Mutations in a minibinder against Mucilaginibacter LptC

The target was the LPS export ABC transporter periplasmic protein LptC from Mucilaginibacter, or possibly one domain of it.

Target sequence: MLYRFRYTVKLFIWPLMLATTLLCACENDLKKIHEISSKETDVPAERTTGVTALFSDSAHVKFKMETPLLIHYTTKTPYYEMTKSVKITFLDSNQVVTSTVRSDYAIFKENEKLIEMDKNVVANNAQGSVFKSEQLIYDQATHKVTSQKPVTITTKDGSIIHGSSLVTNERFDPWDIPNTNGKFNVKQNISQ

Starting binder sequence: MREIEWEDEDDPRLNPQYRRAFLEALEASGDPDAIGGKYVFIFTNDPNGKVVLVKIILLDRPSQ

This is the structural model for those sequences.
Amino acid sequence: MLYRFRYTVKLFIWPLMLATTLLCACENDLKKIHEISSKETDVPAERTTGVTALFSDSAHVKFKMETPLLIHYTTKTPYYEMTKSVKITFLDSNQVVTSTVRSDYAIFKENEKLIEMDKNVVANNAQGSVFKSEQLIYDQATHKVTSQKPVTITTKDGSIIHGSSLVTNERFDPWDIPNTNGKFNVKQNISQ
Amino acid sequence: MREIEWEDEDDPRLNPQYRRAFLEALEASGDPDAIGGKYVFIFTNDPNGKVVLVKIILLDRPSQ
Repeated sequence: MLYRFRYTVKLFIWPLMLATTLLCACENDLKKIHEISSKETDVPAERTTGVTALFSDSAHVKFKMETPLLIHYTTKTPYYEMTKSVKITFLDSNQVVTSTVRSDYAIFKENEKLIEMDKNVVANNAQGSVFKSEQLIYDQATHKVTSQKPVTITTKDGSIIHGSSLVTNERFDPWDIPNTNGKFNVKQNISQ
Repeated sequence: MREIEWEDEDDPRLNPQYRRAFLEALEASGDPDAIGGKYVFIFTNDPNGKVVLVKIILLDRPSQ
């Protein structure tokens, strides 16, 4: 009686263990699917097309950012990626455009309040100067626009200034090219 | 100083839909500190070209 009872309990446990194994098998199949597709869905991402983002401070739009594709990565350190192109339009307190910046690539790091623009960066200020570089970094907290890569500035009068870096602001006026071999900050003294 | 030519339809002053959508979104946020805060308002266009609010991001609360 005890011996048959022990066999009966084992018989019930085995079917339960088999059912658990089937659940594990389904989980293993899901693991394989996730592994195969992980390169496409491994990073949580939200994609929005035809985006206009309005960056406000105290109910006033400070700048707008326009992109054909905005990718939001909802990781522990969330960020936005713009792989198609991006245009930033800066506004003054009267909602008058003061400068524009465009590039082929950008990242918005919302926690750092940083926008990095890369690849074919072109900016225009209200004085008609054109700024070209492979990089611009906009720090919203400090209102600084910088580059650690070569910058070419073409002024409205046709002067061309080359620098190894740039320090300016959201208006792209004044600007500074701090380097040892570059042209002096003559436009900074003249433009204002 | 000559003003740079901008695309008029991209200028918020010349495209009141962006301004209106922004003000409506700011009101709808229901945040009593919205006047003092820093926000990002993300819009897209529907197939008819109308502006649609997608998301509101709070960057900074009022620092007062």

All structures and effects on binding described here came from computation, not from experiment.

The starting binder served as the initial template, meaning the best design so far, from which each mutant was made and which only an improved mutant replaced. Mutating Ile4 to Phe and Trp6 to Phe was computed to be neutral. Both positions lay in the binder's N-terminal loop. Phe4 kept the isoleucine's contact with target Ala126 and added Gly128, while Phe6 kept the tryptophan's contacts with target Val97, Thr100 and Asn124 and added Thr98, Ser99 and Asn125. The wider footprint brought no predicted gain.

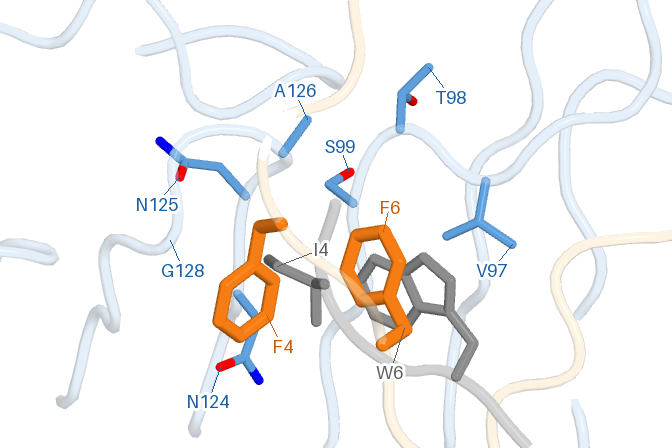
Ile4 to Phe and Trp6 to Phe, with old side chains in gray, new ones in orange and target residues, including Val97, Asn124 and Ala126, in blue. Throughout, dashed lines are the polar contacts of just the one model drawn; some don't hold up in repeat predictions, and the text doesn't count them.

Combining Ile4 to Phe and Trp6 to Phe with Asp60 to Glu matched the template in silico. This time Phe4 rested against target Asn125, and Phe6 against target Val97 and Thr100. On the binder's second strand, Glu60 preserved the aspartate's salt bridge to target Lys113, suggesting that either acid could reach it.

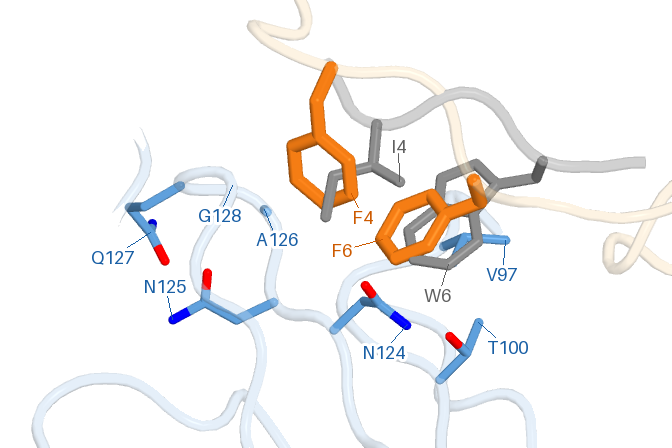
Ile4 to Phe and Trp6 to Phe, with target Val97, Thr100 and Asn125.

Ile4 to Phe with Glu9 to Asp was predicted to leave the stability of the complex about unchanged. Phe4 only grazed target Asn124. The loop residue Glu9 had no lasting partner, whereas Asp9 lay near the similarly charged target Glu66, at no evident net cost.

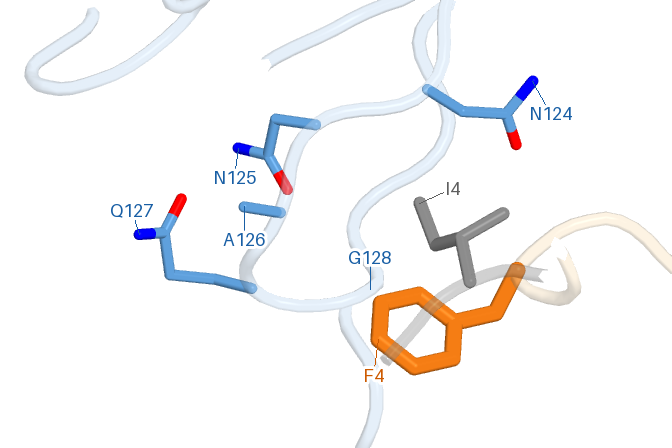
Ile4 to Phe beside the target stretch from Asn124 to Gly128.

A mutant carrying Met1 to Ser and Trp6 to Met performed on a par with the template in silico. Neither residue at position 1 engaged the target, and Met6 gave up the tryptophan's packing against target Val97, Thr100 and Asn124. That packing therefore seemed to contribute little.

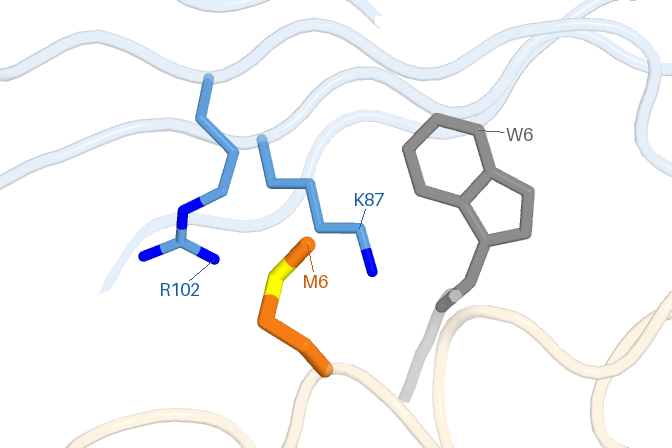
Trp6 to Met with target Lys87 and Arg102, the old binder overlaid on the new pose.

Ala34 to Leu, Phe41 to Ala and Leu59 to Met were together computed to be unfavorable. In the binder's second helix, Leu34 lost the alanine's faint contact with target Ser58 and Ala59. In its first strand, Ala41 kept the backbone hydrogen bond to target Leu54. In its second, Leu59 had lain against target Phe55, Phe108 and Glu110, whereas Met59 met target Phe108 and Lys113. Removing the ring at 41 or reshaping the side chain at 59 could have loosened the packing, but the effects could not be separated.

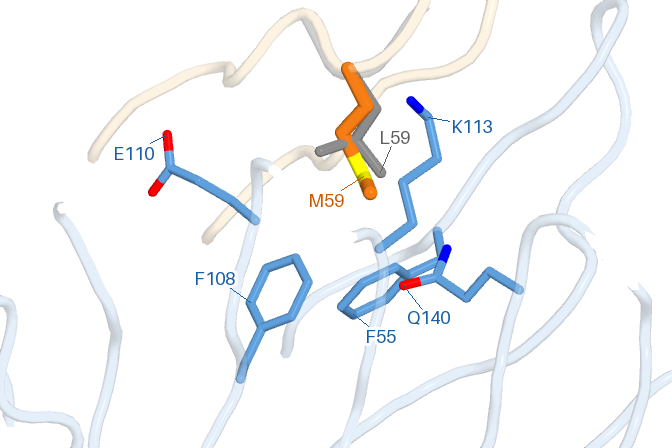
Leu59 to Met among target Phe55, Phe108, Glu110 and Lys113.

The combination of Arg2 to Asp, Phe41 to Lys and Thr44 to Tyr was predicted to destabilize the complex severely. Arg2 had made no persistent contact, but Phe41 had paired with the backbone of target Leu54, and Thr44 had hydrogen-bonded to the backbone of target Thr49 and Gly50. The mutant could not be placed reliably, so its contacts were unknown. A new charge and a bulky ring may have disrupted the binder's first strand.

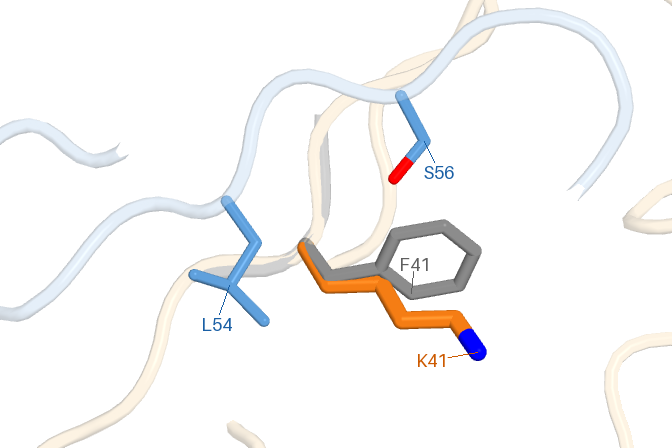
Phe41 to Lys with target Leu54 and Ser56.

Mutating Pro12 to Met, Ile35 to Ala and Lys38 to Tyr was computed to be neutral. In the binder's N-terminal loop, Met12 only brushed target Leu91, where the proline had packed, and position 35 in the second helix stayed marginal. In the first strand, Tyr38 kept the lysine's contact with target Asp57, added Ser56 and hydrogen-bonded to Gln140. Elsewhere, binder Asp60 lost its packing against target Lys113. Gains and losses may have cancelled.

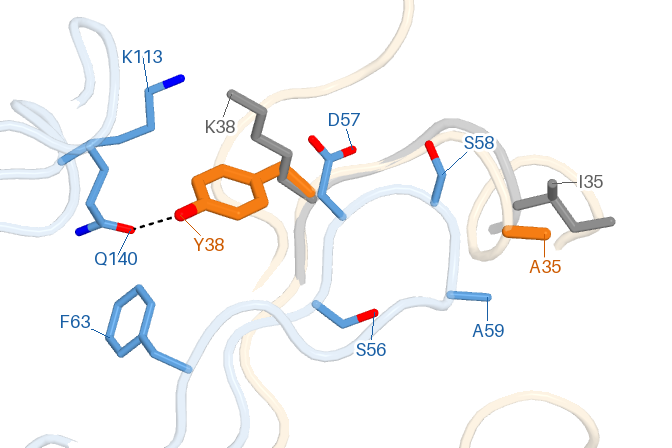
Lys38 to Tyr and Ile35 to Ala with target Asp57, Ser58 and Gln140, the old binder overlaid on the new pose.

With Arg2 to Ala, Arg13 to Lys and Phe43 to His, the binder underperformed in silico by a wide margin. Position 2 stayed out of contact. The loop residue Arg13 had packed against target Gln95 and Val96 and hydrogen-bonded to the Gln95 backbone, and Lys13 did neither despite keeping the charge. His43 retained the strand pairing with target Thr52 but put a more polar ring against target Leu54. The binder shifted, and its Asp10 lost a salt bridge to target Lys87. Either interface mutation could have been responsible.

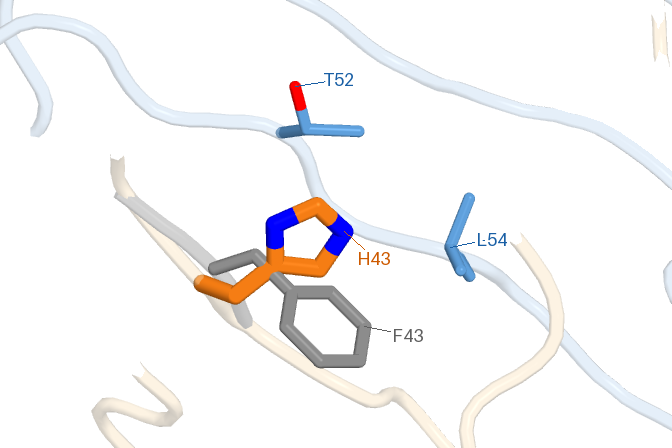
Phe43 to His with target Thr52 and Leu54.

Arg2 to Phe with Val40 to Ile underperformed in silico. Phe2 found no partner, and Ile40, in the first strand, touched target Phe55 and Phe108 as the valine had. However, the binder moved, separating its Leu59 from target Phe108 and its Asp10 from target Lys87. The aromatic patch may have had little room for an extra carbon.

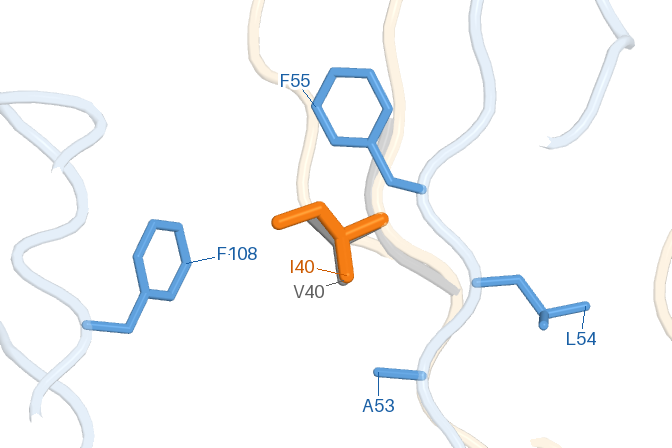
Val40 to Ile with target Phe55 and Phe108.

Met1 to Arg, Arg13 to Leu and Phe41 to Lys were predicted to destabilize the complex greatly. Position 1 remained free, and Leu13 lost the arginine's hold on target Gln95 and Val96. Lys41 still paired with the backbone of target Leu54, but the pose changed and binder Phe22 left target Leu54 and Ser56. Every mutant lacking Phe41 fared poorly in silico, which suggested a role for its ring, although none changed it alone.

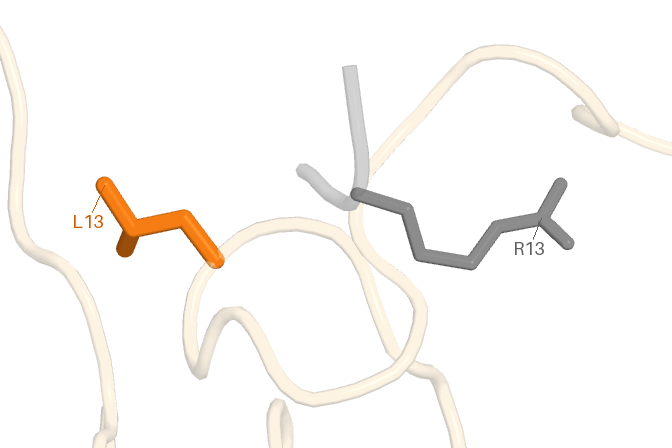
Arg13 to Leu, with the old binder overlaid on the new pose and no target residue near enough to draw.

The pair Arg2 to Asn and Leu59 to Ala was computed to be unfavorable. Asn2 made no lasting contact. Binder Ala59 formed a backbone hydrogen bond to target Lys113 but no longer reached target Phe55, Phe108 or Glu110, and binder Val40 also parted from target Phe108. As with methionine, the likely cost was poorer coverage of the aromatic patch.

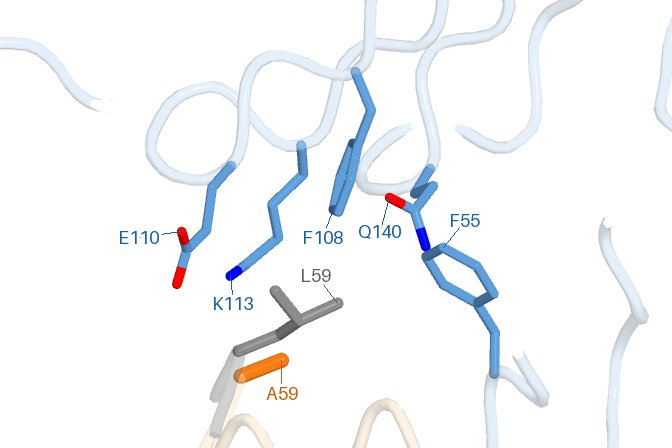
Leu59 to Ala with target Phe55, Phe108, Glu110 and Lys113.

A mutant with Asp11 to Glu and Ile35 to Arg outperformed the template in silico and replaced it. Ile35, in the second helix, had only skimmed target Ser58 and Ala59, whereas Arg35 made a backbone hydrogen bond to Ser58. Position 11 stayed peripheral, and binder Trp6 moved from target Val97 and Thr100 to Lys87. The new bond may have helped, but neither mutation was tested alone.

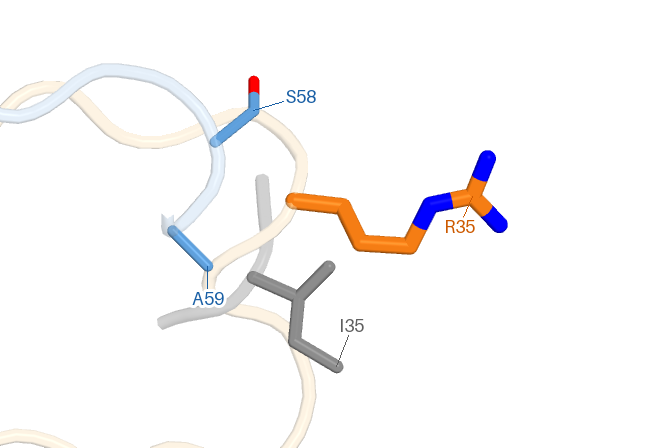
Ile35 to Arg with target Ser58 and Ala59.

On this template, Arg19 to Asp and Leu26 to Ile were predicted to destabilize the complex. Both lay in the binder's first helix. Asp19 lost a slight contact with target Gln95, and Ile26 still met target Ala59. These contacts explained little, though both new residues generally suit helices less well than those they replaced.

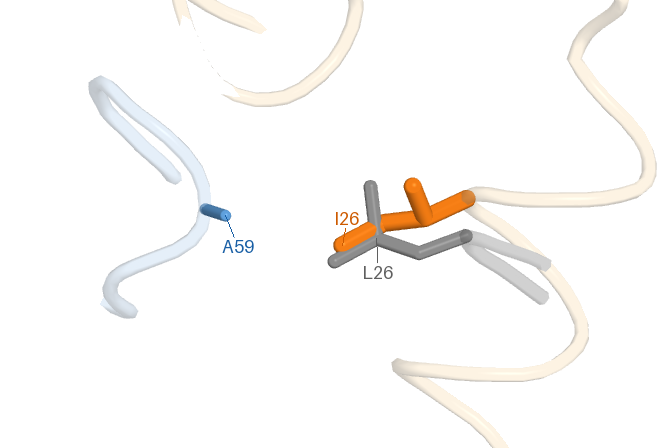
Leu26 to Ile with target Ala59.

Ile4 to Phe, Trp6 to Phe and Ala34 to Leu were together computed to be favorable, and all were carried forward. Ile4 had no steady partner in the template, but Phe4 lay against target Gly50, Glu66, Thr67 and Pro68. Phe6 extended the tryptophan's contact with target Lys87 to Glu66, Ser85 and Val86, and binder Glu7 gained a salt bridge to target Lys64. Leu34 lost the alanine's backbone hydrogen bond to target Ala59. The same phenylalanines had been neutral on another patch, so any benefit from them probably depended on where the loop settled.

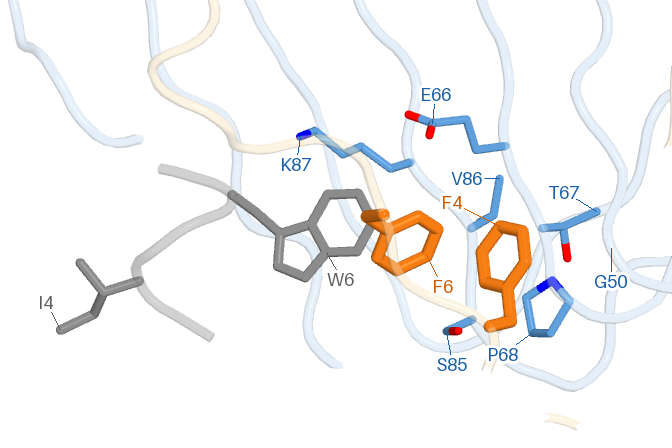
Ile4 to Phe and Trp6 to Phe with target Glu66, Pro68 and Lys87, the old binder overlaid on the new pose.

Gly36 to Arg, Lys38 to Ile and Asp60 to Glu made no appreciable difference in silico and were not kept. Position 36 still only grazed target Ser58, Ile38 met target Asp57 as the lysine had, and Glu60 maintained the salt bridge to target Lys113.

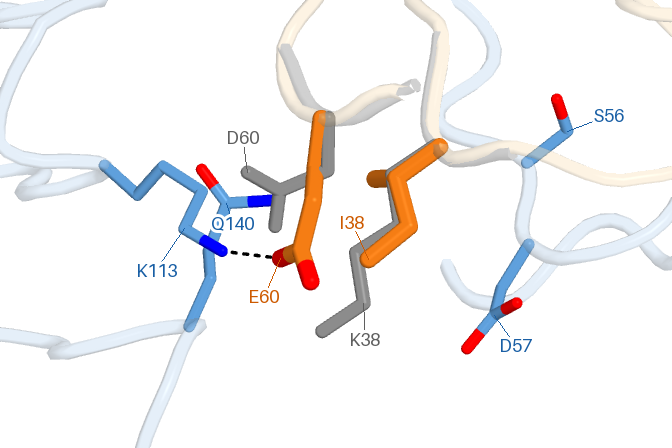
Lys38 to Ile and Asp60 to Glu with target Asp57 and Lys113.

The best design carried Ile4 to Phe, Trp6 to Phe, Asp11 to Glu, Ala34 to Leu and Ile35 to Arg. It far outperformed the starting binder in silico, and its interface was predicted with confidence.

Final binder sequence: MREFEFEDEDEPRLNPQYRRAFLEALEASGDPDLRGGKYVFIFTNDPNGKVVLVKIILLDRPSQ

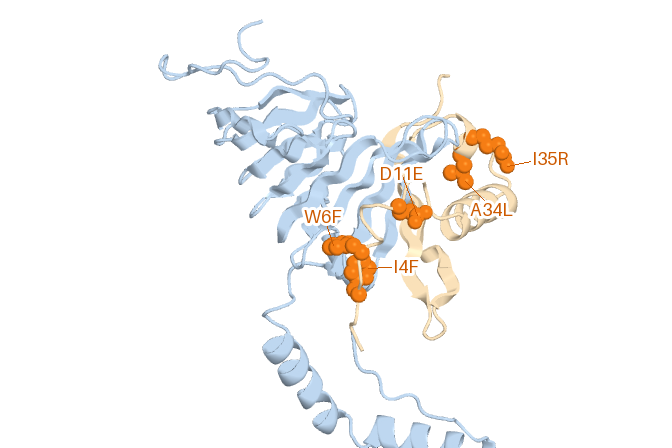
The final complex, with the target in pale blue, the binder in pale orange and the mutated side chains as orange spheres.

Overall, the predictions favored a binder whose Gly37, Tyr39, Phe41 and Phe43 paired with the target backbone from Thr52 to Ser58, with its Thr44 hydrogen-bonding at one end and its Phe22 packing alongside. They favored valine at 40 and leucine at 59 over target Phe55 and Phe108, and an acid at 60 facing target Lys113. Phenylalanines at 4 and 6 were favored in the company of binder Glu11, Leu34 and Arg35. The predictions argued against enlarging the binder's Val40, shrinking its Leu59, or replacing its Arg13, Phe41 or Phe43, although each of these warnings came from mutants with more than one mutation.